# Designing a Small Helical Binder Against an HNH Domain

The target is an HNH domain-containing protein from Gammaproteobacteria, and the sequence shown may be just one domain of it. HNH domains are best known as the cutting part of many DNA-cleaving enzymes. The binder is a minibinder, a small designed protein of 94 residues.

Target sequence: MTTYERNQKYRNQAIAIHGDSCKACGFNFGEYYGEYAEGFIHIHHSVPVSTYEEPRALNPEVDLVPLCANCHSIVHRRKDKTLSVDELKTMIQSASGDV

Starting binder sequence: NALERRVFSGFLDTVEAKVPELRGHPELEKIRRAARRSPLRAMEALVRFFERLVRRSARSSPRRHRVYRRYLRKARRNARFLAEQQRERRRRAQ

Structure prediction before any mutation:
Amino acid sequence: MTTYERNQKYRNQAIAIHGDSCKACGFNFGEYYGEYAEGFIHIHHSVPVSTYEEPRALNPEVDLVPLCANCHSIVHRRKDKTLSVDELKTMIQSASGDV
Amino acid sequence: NALERRVFSGFLDTVEAKVPELRGHPELEKIRRAARRSPLRAMEALVRFFERLVRRSARSSPRRHRVYRRYLRKARRNARFLAEQQRERRRRAQ
């Protein structure tokens, strides 16, 4: 299995498990832009960095998450920290004034 | 397989959340129960269910027709995924 085929397999698994809406803000490209954009979404790698260099199997359910372009950009805004999706969701809720 | 059941149940939960007129539909409850034995067969039944909704909405509700077509496409994508998982399991068994 080539690297391309492996990457497509993981993407297909993540979309099947999580759907194709942004996990942080709920945005769906197909709902907003129509049929041309149906299924368009970035799959973000949320695997934590370990101090031990052991390889571990990718688990699409917990290691991969769909994010829209805006949320993906914000989680990577700083070079020294990648936000978790939960941190970003909390920031969104705080900014909107939700109680 | 637990993963495949989660794929089915997550999709159906999304359908009920996003398409409120389908919440509690008796056919969906029957299909949800069937998914315990075969997520693939349940997803295929869900594809057929959406195919009927697309046909019935074609002239009566352009908005519902677009929504049902979108979820039909998603259901077909998931059915292909589950079929691939079943083939992969069979290859690993022998």

The site on the target combines a greasy patch with a good deal of negative charge. Helical residues K9, N12, Q13, I15, A16 and I17 form one side. Around them lie the acids D20, E31, E35, E38 and E61. The binder meets this surface with its first and fourth helices, which carry many arginines and lysines.

Every structure here, and every gain, loss or tie, was computed; nothing was measured in a laboratory. Each design below was compared with the running best, which at first is the starting design.

## I17, E61 and the nearby acids

The first design carried L3F and E88T. Predicted binding was unchanged, so the starting design stayed the running best. L3, on the binder's helix 1, rests against the target's I17, and F3 kept that contact. E88, near the end of helix 4, forms a salt bridge with the target's K9, which T88 lost. Leucine and phenylalanine are both greasy, which may be why I17 accepted either.

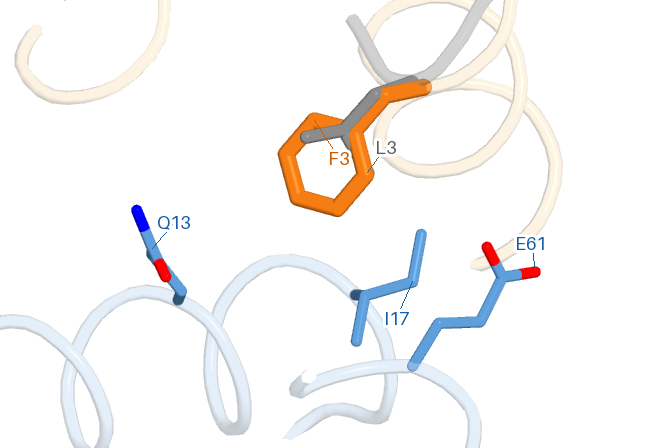
L3F beside the target's Q13, I17 and E61, with the old side chain in gray, the new one in orange and the target's residues in blue. Here and below, any dashes link polar atoms that lie close in one sampled model; a bond that most other predictions lack is treated as absent in the text.

Next came R6A with N78W. The pair was much less likely to bind, by the model, and was not kept. R6, on helix 1, lies against the target's E61 and forms a salt bridge with it. N78, on helix 4, only grazes the target's A16. The model could not settle on a placement for the new design, so its contacts can't be read. Alanine has no charge to offer E61, which may have hurt, but the much bulkier W78 could be to blame as well.

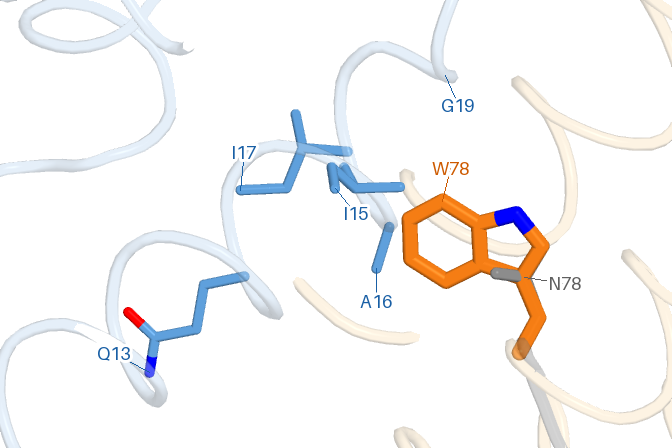
N78W laid onto the earlier design's pose, near the target's Q13, I15, A16, I17 and G19.

R69K was tried alone. The modelled interface neither improved nor deteriorated, and the running best stood. R69, on helix 4, forms a salt bridge with the target's E35. K69 kept the positive charge but made no lasting contact with the target. Since the prediction held anyway, this salt bridge probably contributes little.

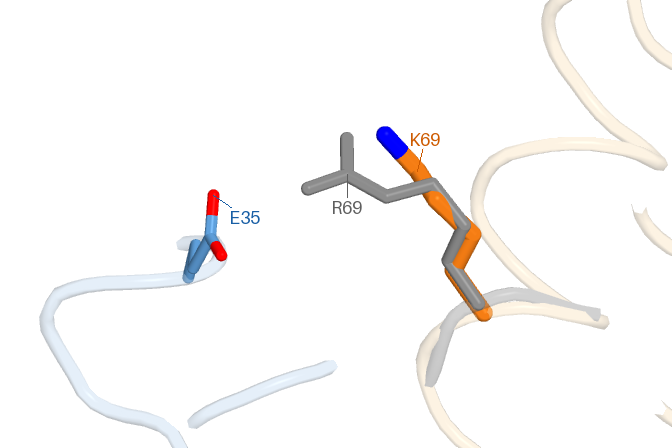
R69K beside the target's E35.

The following design combined L3D, K18N and F81L. It was predicted to destabilize the complex badly, and the starting design remained in place. L3 touches I17, K18 on helix 1 forms a salt bridge with the target's E31, and F81 on helix 4 covers N12, Q13 and A16. No reliable pose came out, so there are no new contacts to compare. A charged aspartate is a poor partner for greasy I17, which may be part of the problem, but the three mutations can't be separated.

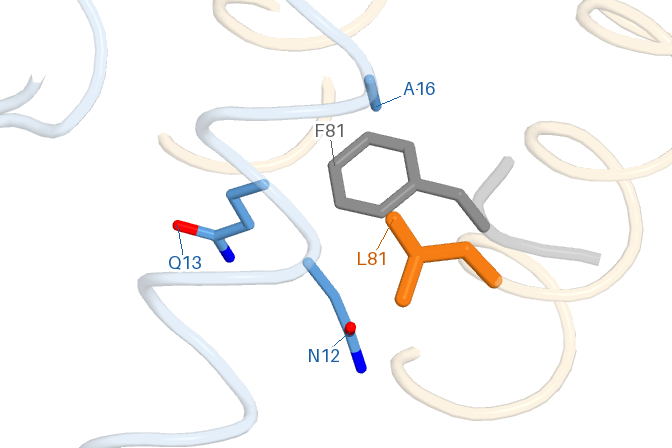
F81L near the target's N12, Q13 and A16.

L3M, R6H and V7F, all on helix 1, were then made together. Expected affinity fell sharply, and none of the three was carried forward. In the running best, L3 rests on I17, R6 pairs with E61, and V7 nestles against A16 and I17. With the mutations, the binder's position became uncertain. Histidine is often uncharged, so H6 may be a weaker partner for E61 than arginine, though the larger F7 is also a suspect.

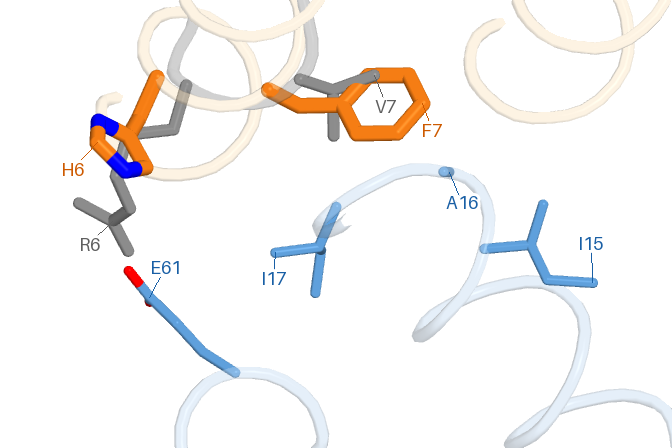
V7F and R6H laid onto the earlier design's pose, near the target's I15, A16, I17 and E61.

## K9, Q13 and the run of acids

Two helix 4 mutations, Q85N and E88I, came next. Predicted binding did not move, and the running best was unchanged. Q85 makes only slight contact with the target's Q13, and N85 lost even that. I88 gave up the salt bridge between E88 and K9. As T88 had also lost that bridge without a predicted penalty, the bridge probably matters little to the model.

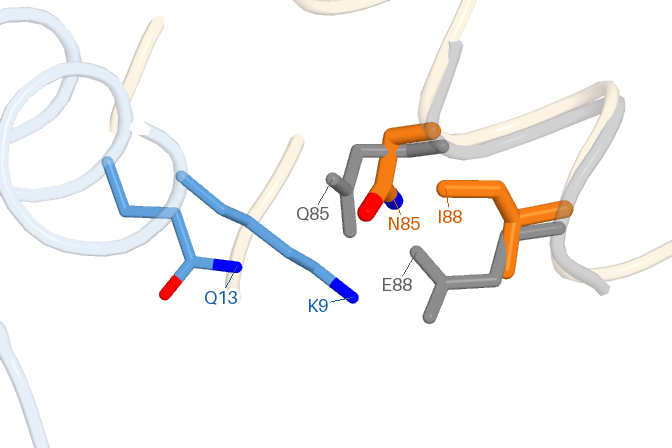
E88I and Q85N near the target's K9 and Q13.

R70K, R73E and Q85L followed, all on helix 4. The modelled interface deteriorated severely, and the design was dropped. R70 lies along the target's E31 and E38, R73 contacts E35 and forms a salt bridge with it, and Q85 grazes Q13. The model lost confidence in where the binder sits. R73E is the most obvious suspect, since it sets a negative charge against an acidic part of the target, but it was not tested alone.

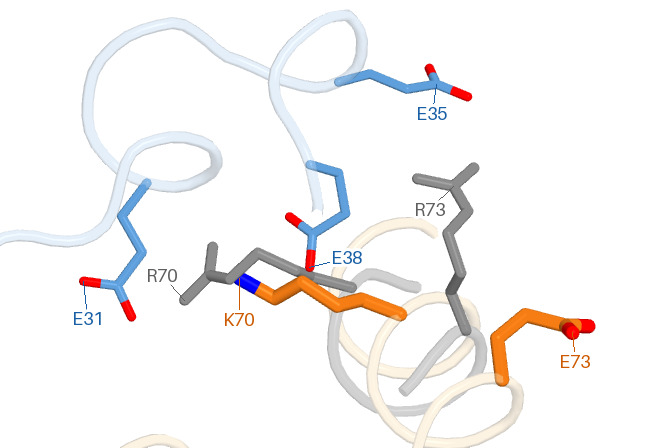
R70K and R73E near the target's E31, E35 and E38.

The next design paired K18N with K74N. It was far less likely to bind, by the model, so both lysines stayed. K18 forms a salt bridge with E31, while K74, on helix 4, reaches both D20 and E38 on the target. Once again no dependable pose emerged. Asparagine is polar but uncharged, so it cannot replace a lysine's attraction to these acids, and that may explain the drop. How much each position contributed is unknown.

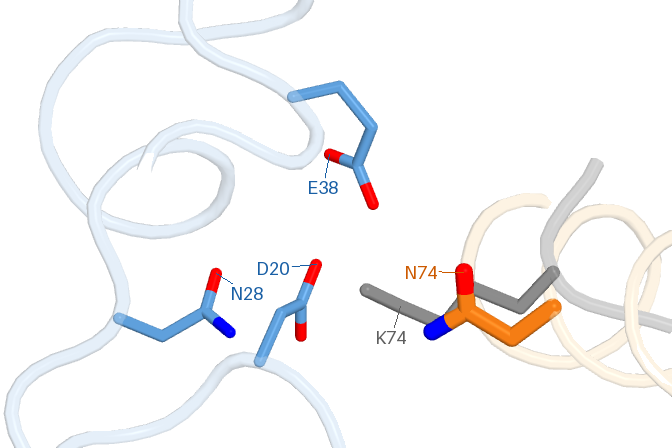
K74N near the target's D20, N28 and E38.

E88H was then combined with R92K. The prediction was level with the running best, and neither mutation was adopted. E88 pairs with K9, whereas R92, also on helix 4, sits near K9 with the same positive charge. Neither H88 nor K92 kept a stable contact with the target. This edge of the interface seems to carry little weight in the model.

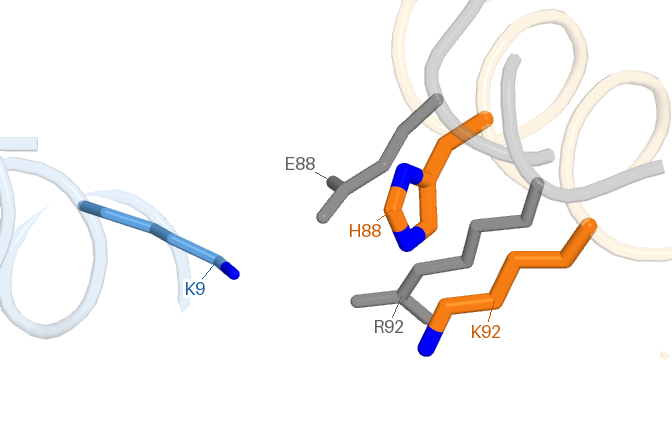
E88H and R92K near the target's K9.

R70M was made on its own. The modelled interface improved, and this design became the new running best. R70 had lain along E31 and E38; M70 kept its contact with E31 but left E38. Nearby, R73 and R77 both gained salt bridges with E38, while K18 lost its salt bridge with E31. One plausible reading is that the uncharged methionine leaves E38 free to pair with the neighboring arginines.

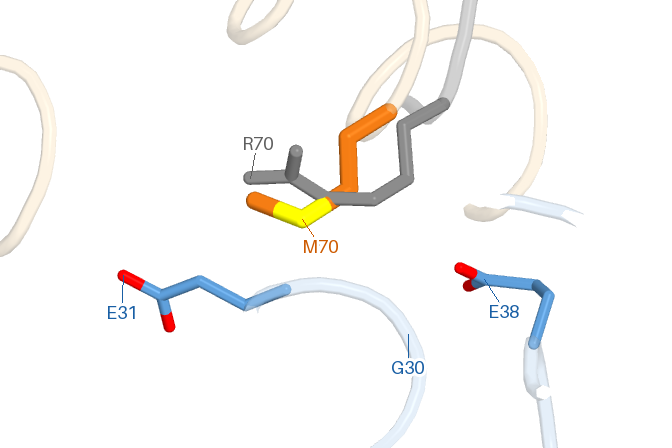
R70M near the target's G30, E31 and E38.

## The greasy patch and its charged rim

With M70 in place, the next design added V7F and R77H. Predicted affinity collapsed, and the M70 design remained the running best. V7 fits against A16 and I17. R77, on helix 4, rests on the target's I15 and forms salt bridges with D20 and E38. No trustworthy arrangement was found for the new pair. Histidine's weaker hold on a positive charge may suit these acids poorly, though V7F had also been present in an earlier failure.

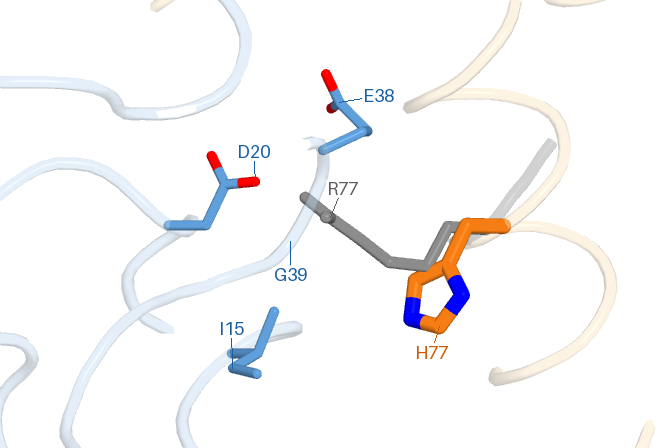
R77H laid onto the earlier design's pose, near the target's I15, D20, E38 and G39.

R6E, V7I and K74P were made together. The trio was predicted to destabilize the complex strongly and was not kept. R6 pairs with E61, V7 touches A16 and I17, and K74 contacts E38 while forming salt bridges with it and D20. The model gave no clear position for the altered binder. E6 would bring a negative charge toward the negative E61, a likely source of repulsion. Proline also tends to disrupt helices, so the loss can't be pinned on one mutation.

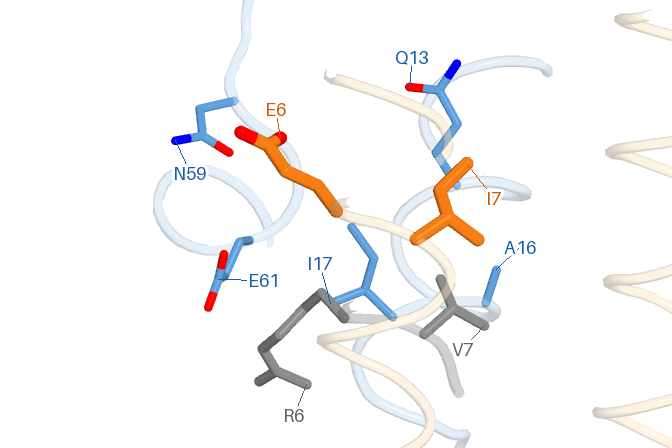
V7I and R6E near the target's Q13, A16, I17, N59 and E61.

The next pair was R6Y and F81H. By the model, binding became much less likely, and the running best held. R6 contributes its salt bridge with E61, and F81 its broad contact with N12, Q13 and A16. The predicted placement was too uncertain to show what Y6 or H81 would touch. Tyrosine lacks the positive charge that E61 favors, which is one possible cause, but H81 may share the blame.

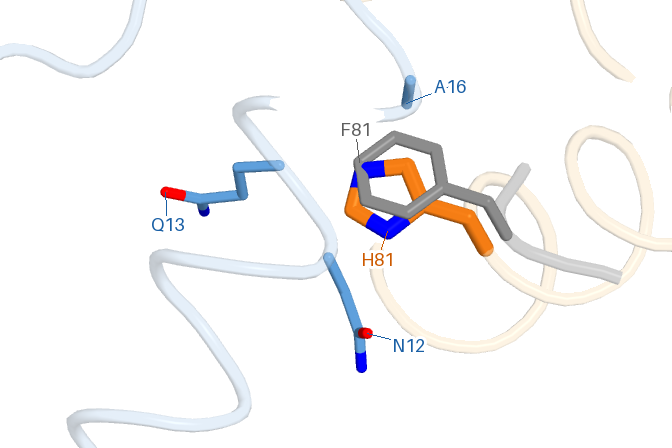
F81H near the target's N12, Q13 and A16.

R73V and F81T, both on helix 4, were then combined. This design was predicted to stabilize the complex, and it replaced the running best. R73 had touched E35 and formed a salt bridge with E38; V73 rests against E38 instead. T81 kept the contacts with Q13 and A16 but lost the one with N12. Elsewhere, L3 gained a contact with E61, K18 regained its salt bridge with E31, and N78 came to rest against A16. On the other side of the ledger, M70 left E31 and R77 lost its salt bridge with E38. The smaller side chains may have eased crowding, but this design alone doesn't show which mutation helped.

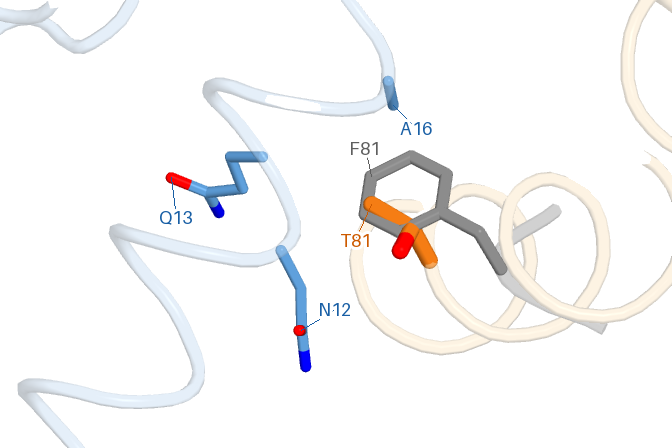
F81T near the target's N12, Q13 and A16.

## E38, D20 and the length of helix 4

V73R put the original arginine back while leaving T81 in place. Predicted binding was reduced, so V73 stayed. R73 touched E35 and formed a salt bridge with it, and M70 regained its contact with E31. The contacts therefore don't explain the loss, since the design gained interactions and still fared worse. The comparison does show that, with T81 present, the model prefers valine here.

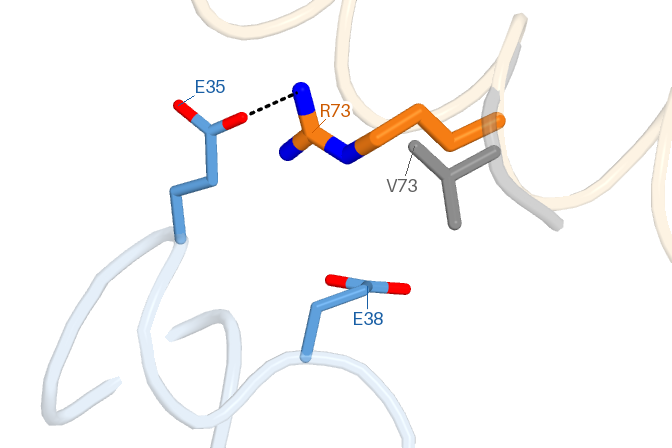
V73R near the target's E35 and E38.

R77Q was also tested alone. It was expected to reduce affinity greatly, and R77 was retained. In the running best, R77 rests on I15 and forms a salt bridge with D20. Q77 lost both and made only a slight contact with N12. Glutamine has no charge with which to pair with D20, which probably accounts for much of the drop.

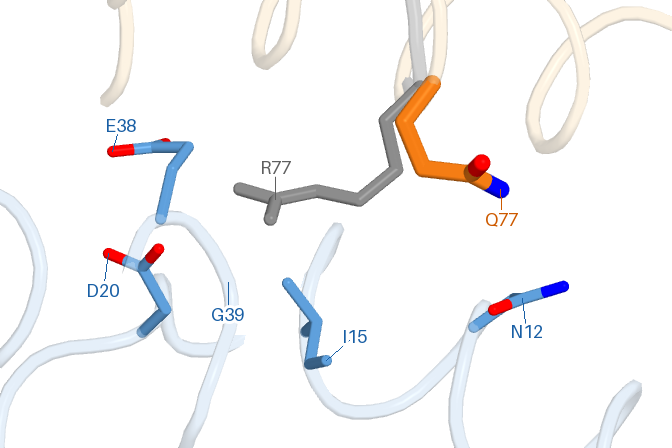
R77Q near the target's N12, I15, D20, E38 and G39.

G10N, on helix 1, was joined by R64L and Q85M on helix 4. The model rated this combination more likely to bind, and it became the running best. G10 had made no lasting contact, whereas the side chain of N10 forms a hydrogen bond with the backbone of I17. M85 rests against Q13, which Q85 had only grazed, and T81 regained its contact with N12. L64, like R64 before it, does not touch the target. The new contacts from N10 and M85 may help, but the three mutations were never separated.

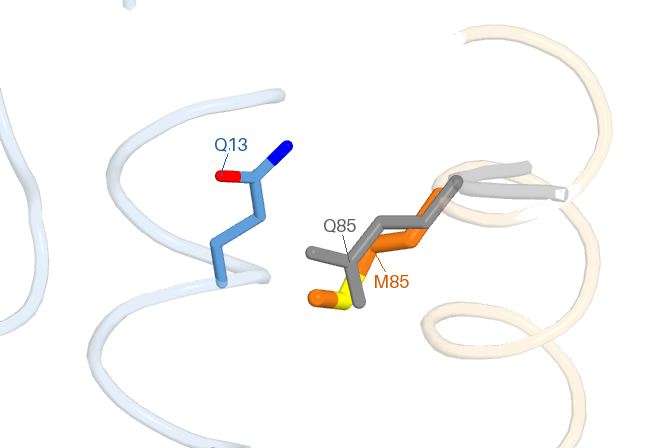
Q85M near the target's Q13.

R69D reversed the charge at a position seen earlier. Predicted binding was essentially the same, and the mutation was not carried forward. R69 forms a salt bridge with E35, while D69 places a negative charge close to that negative residue. Repulsion might be expected, yet the prediction barely registered it. Together with R69K, this suggests that position 69 has little influence.

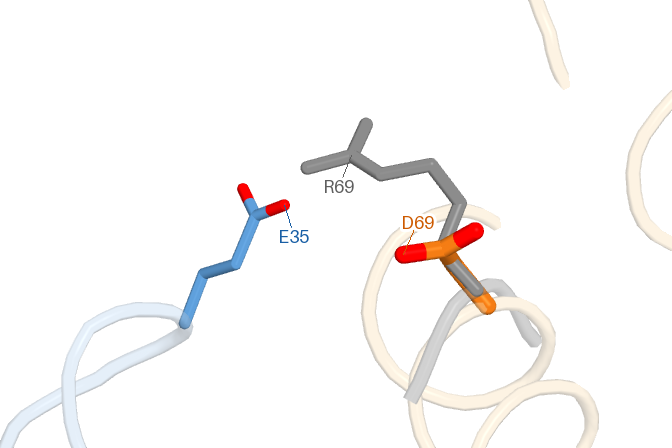
R69D beside the target's E35.

The last design contained R66K and R92S. The model saw no meaningful difference, so the running best was left as it was. R66, on helix 4, makes no lasting contact with the target, and neither did K66. R92 sits close to K9 with a like charge, and S92 removed that charge without forming a stable contact. Any relief from repulsion was evidently too small to matter to the model.

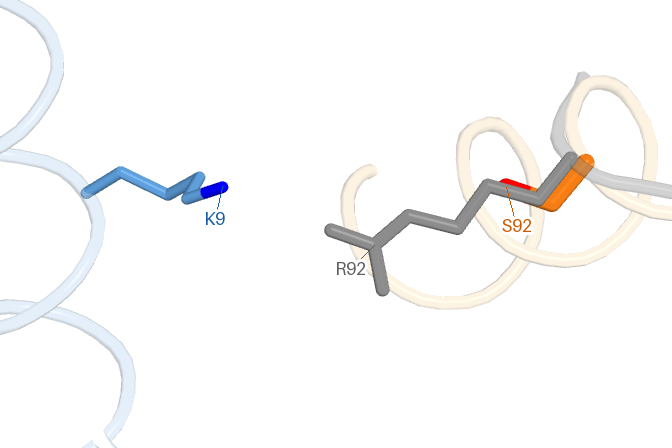
R92S near the target's K9.

## What this target wants from a binder

The overall best is the design that added G10N, R64L and Q85M to R70M, R73V and F81T. It was predicted to bind far better than the starting design, with a confidently modelled interface.

Final binder sequence: NALERRVFSNFLDTVEAKVPELRGHPELEKIRRAARRSPLRAMEALVRFFERLVRRSARSSPRLHRVYRMYLVKARRNARTLAEMQRERRRRAQ

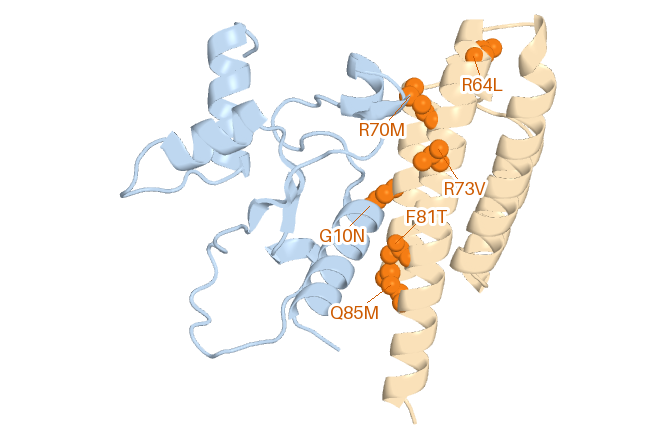
The whole final complex, with the target in pale blue, the binder in pale orange and the side chains that differ from the start as orange spheres.

The clearest advice concerns R77. The predictions favor keeping an arginine there, against I15 and D20, because the neutral glutamine was costly on its own. They also favor uncharged side chains at two neighboring positions: methionine at 70, which helped alone, and valine at 73, which beat arginine when T81 was present. More positive charge is not always better, even beside so many acids.

Other positions call for caution. Every design that replaced R6, V7, K18 or K74 fared far worse, but always with other mutations present. The safer course is to keep positive charge at 6, 18 and 74, facing E61, E31, D20 and E38, and a compact greasy valine at 7, against A16 and I17. Position 3 appears to suit a greasy side chain: phenylalanine was tolerated, while aspartate and methionine appeared only in failed combinations.

Threonine at 81, asparagine at 10 and methionine at 85 all belong to the best design and touch the target, but their separate contributions are unknown. L64 makes no contact, so its role is less clear still. Positions 69, 88 and 92 look permissive, and their salt bridges or like charges seem to be poor places to seek large gains.

What the predictions favor, then, is a greasy center against A16 and I17, well-placed positive charges facing the acids, and modest uncharged side chains between them. They advise against removing the charge at R77, and they give reason to be wary of negative charge facing E61 or E35 and E38 from positions 6 and 73, or of proline within helix 4.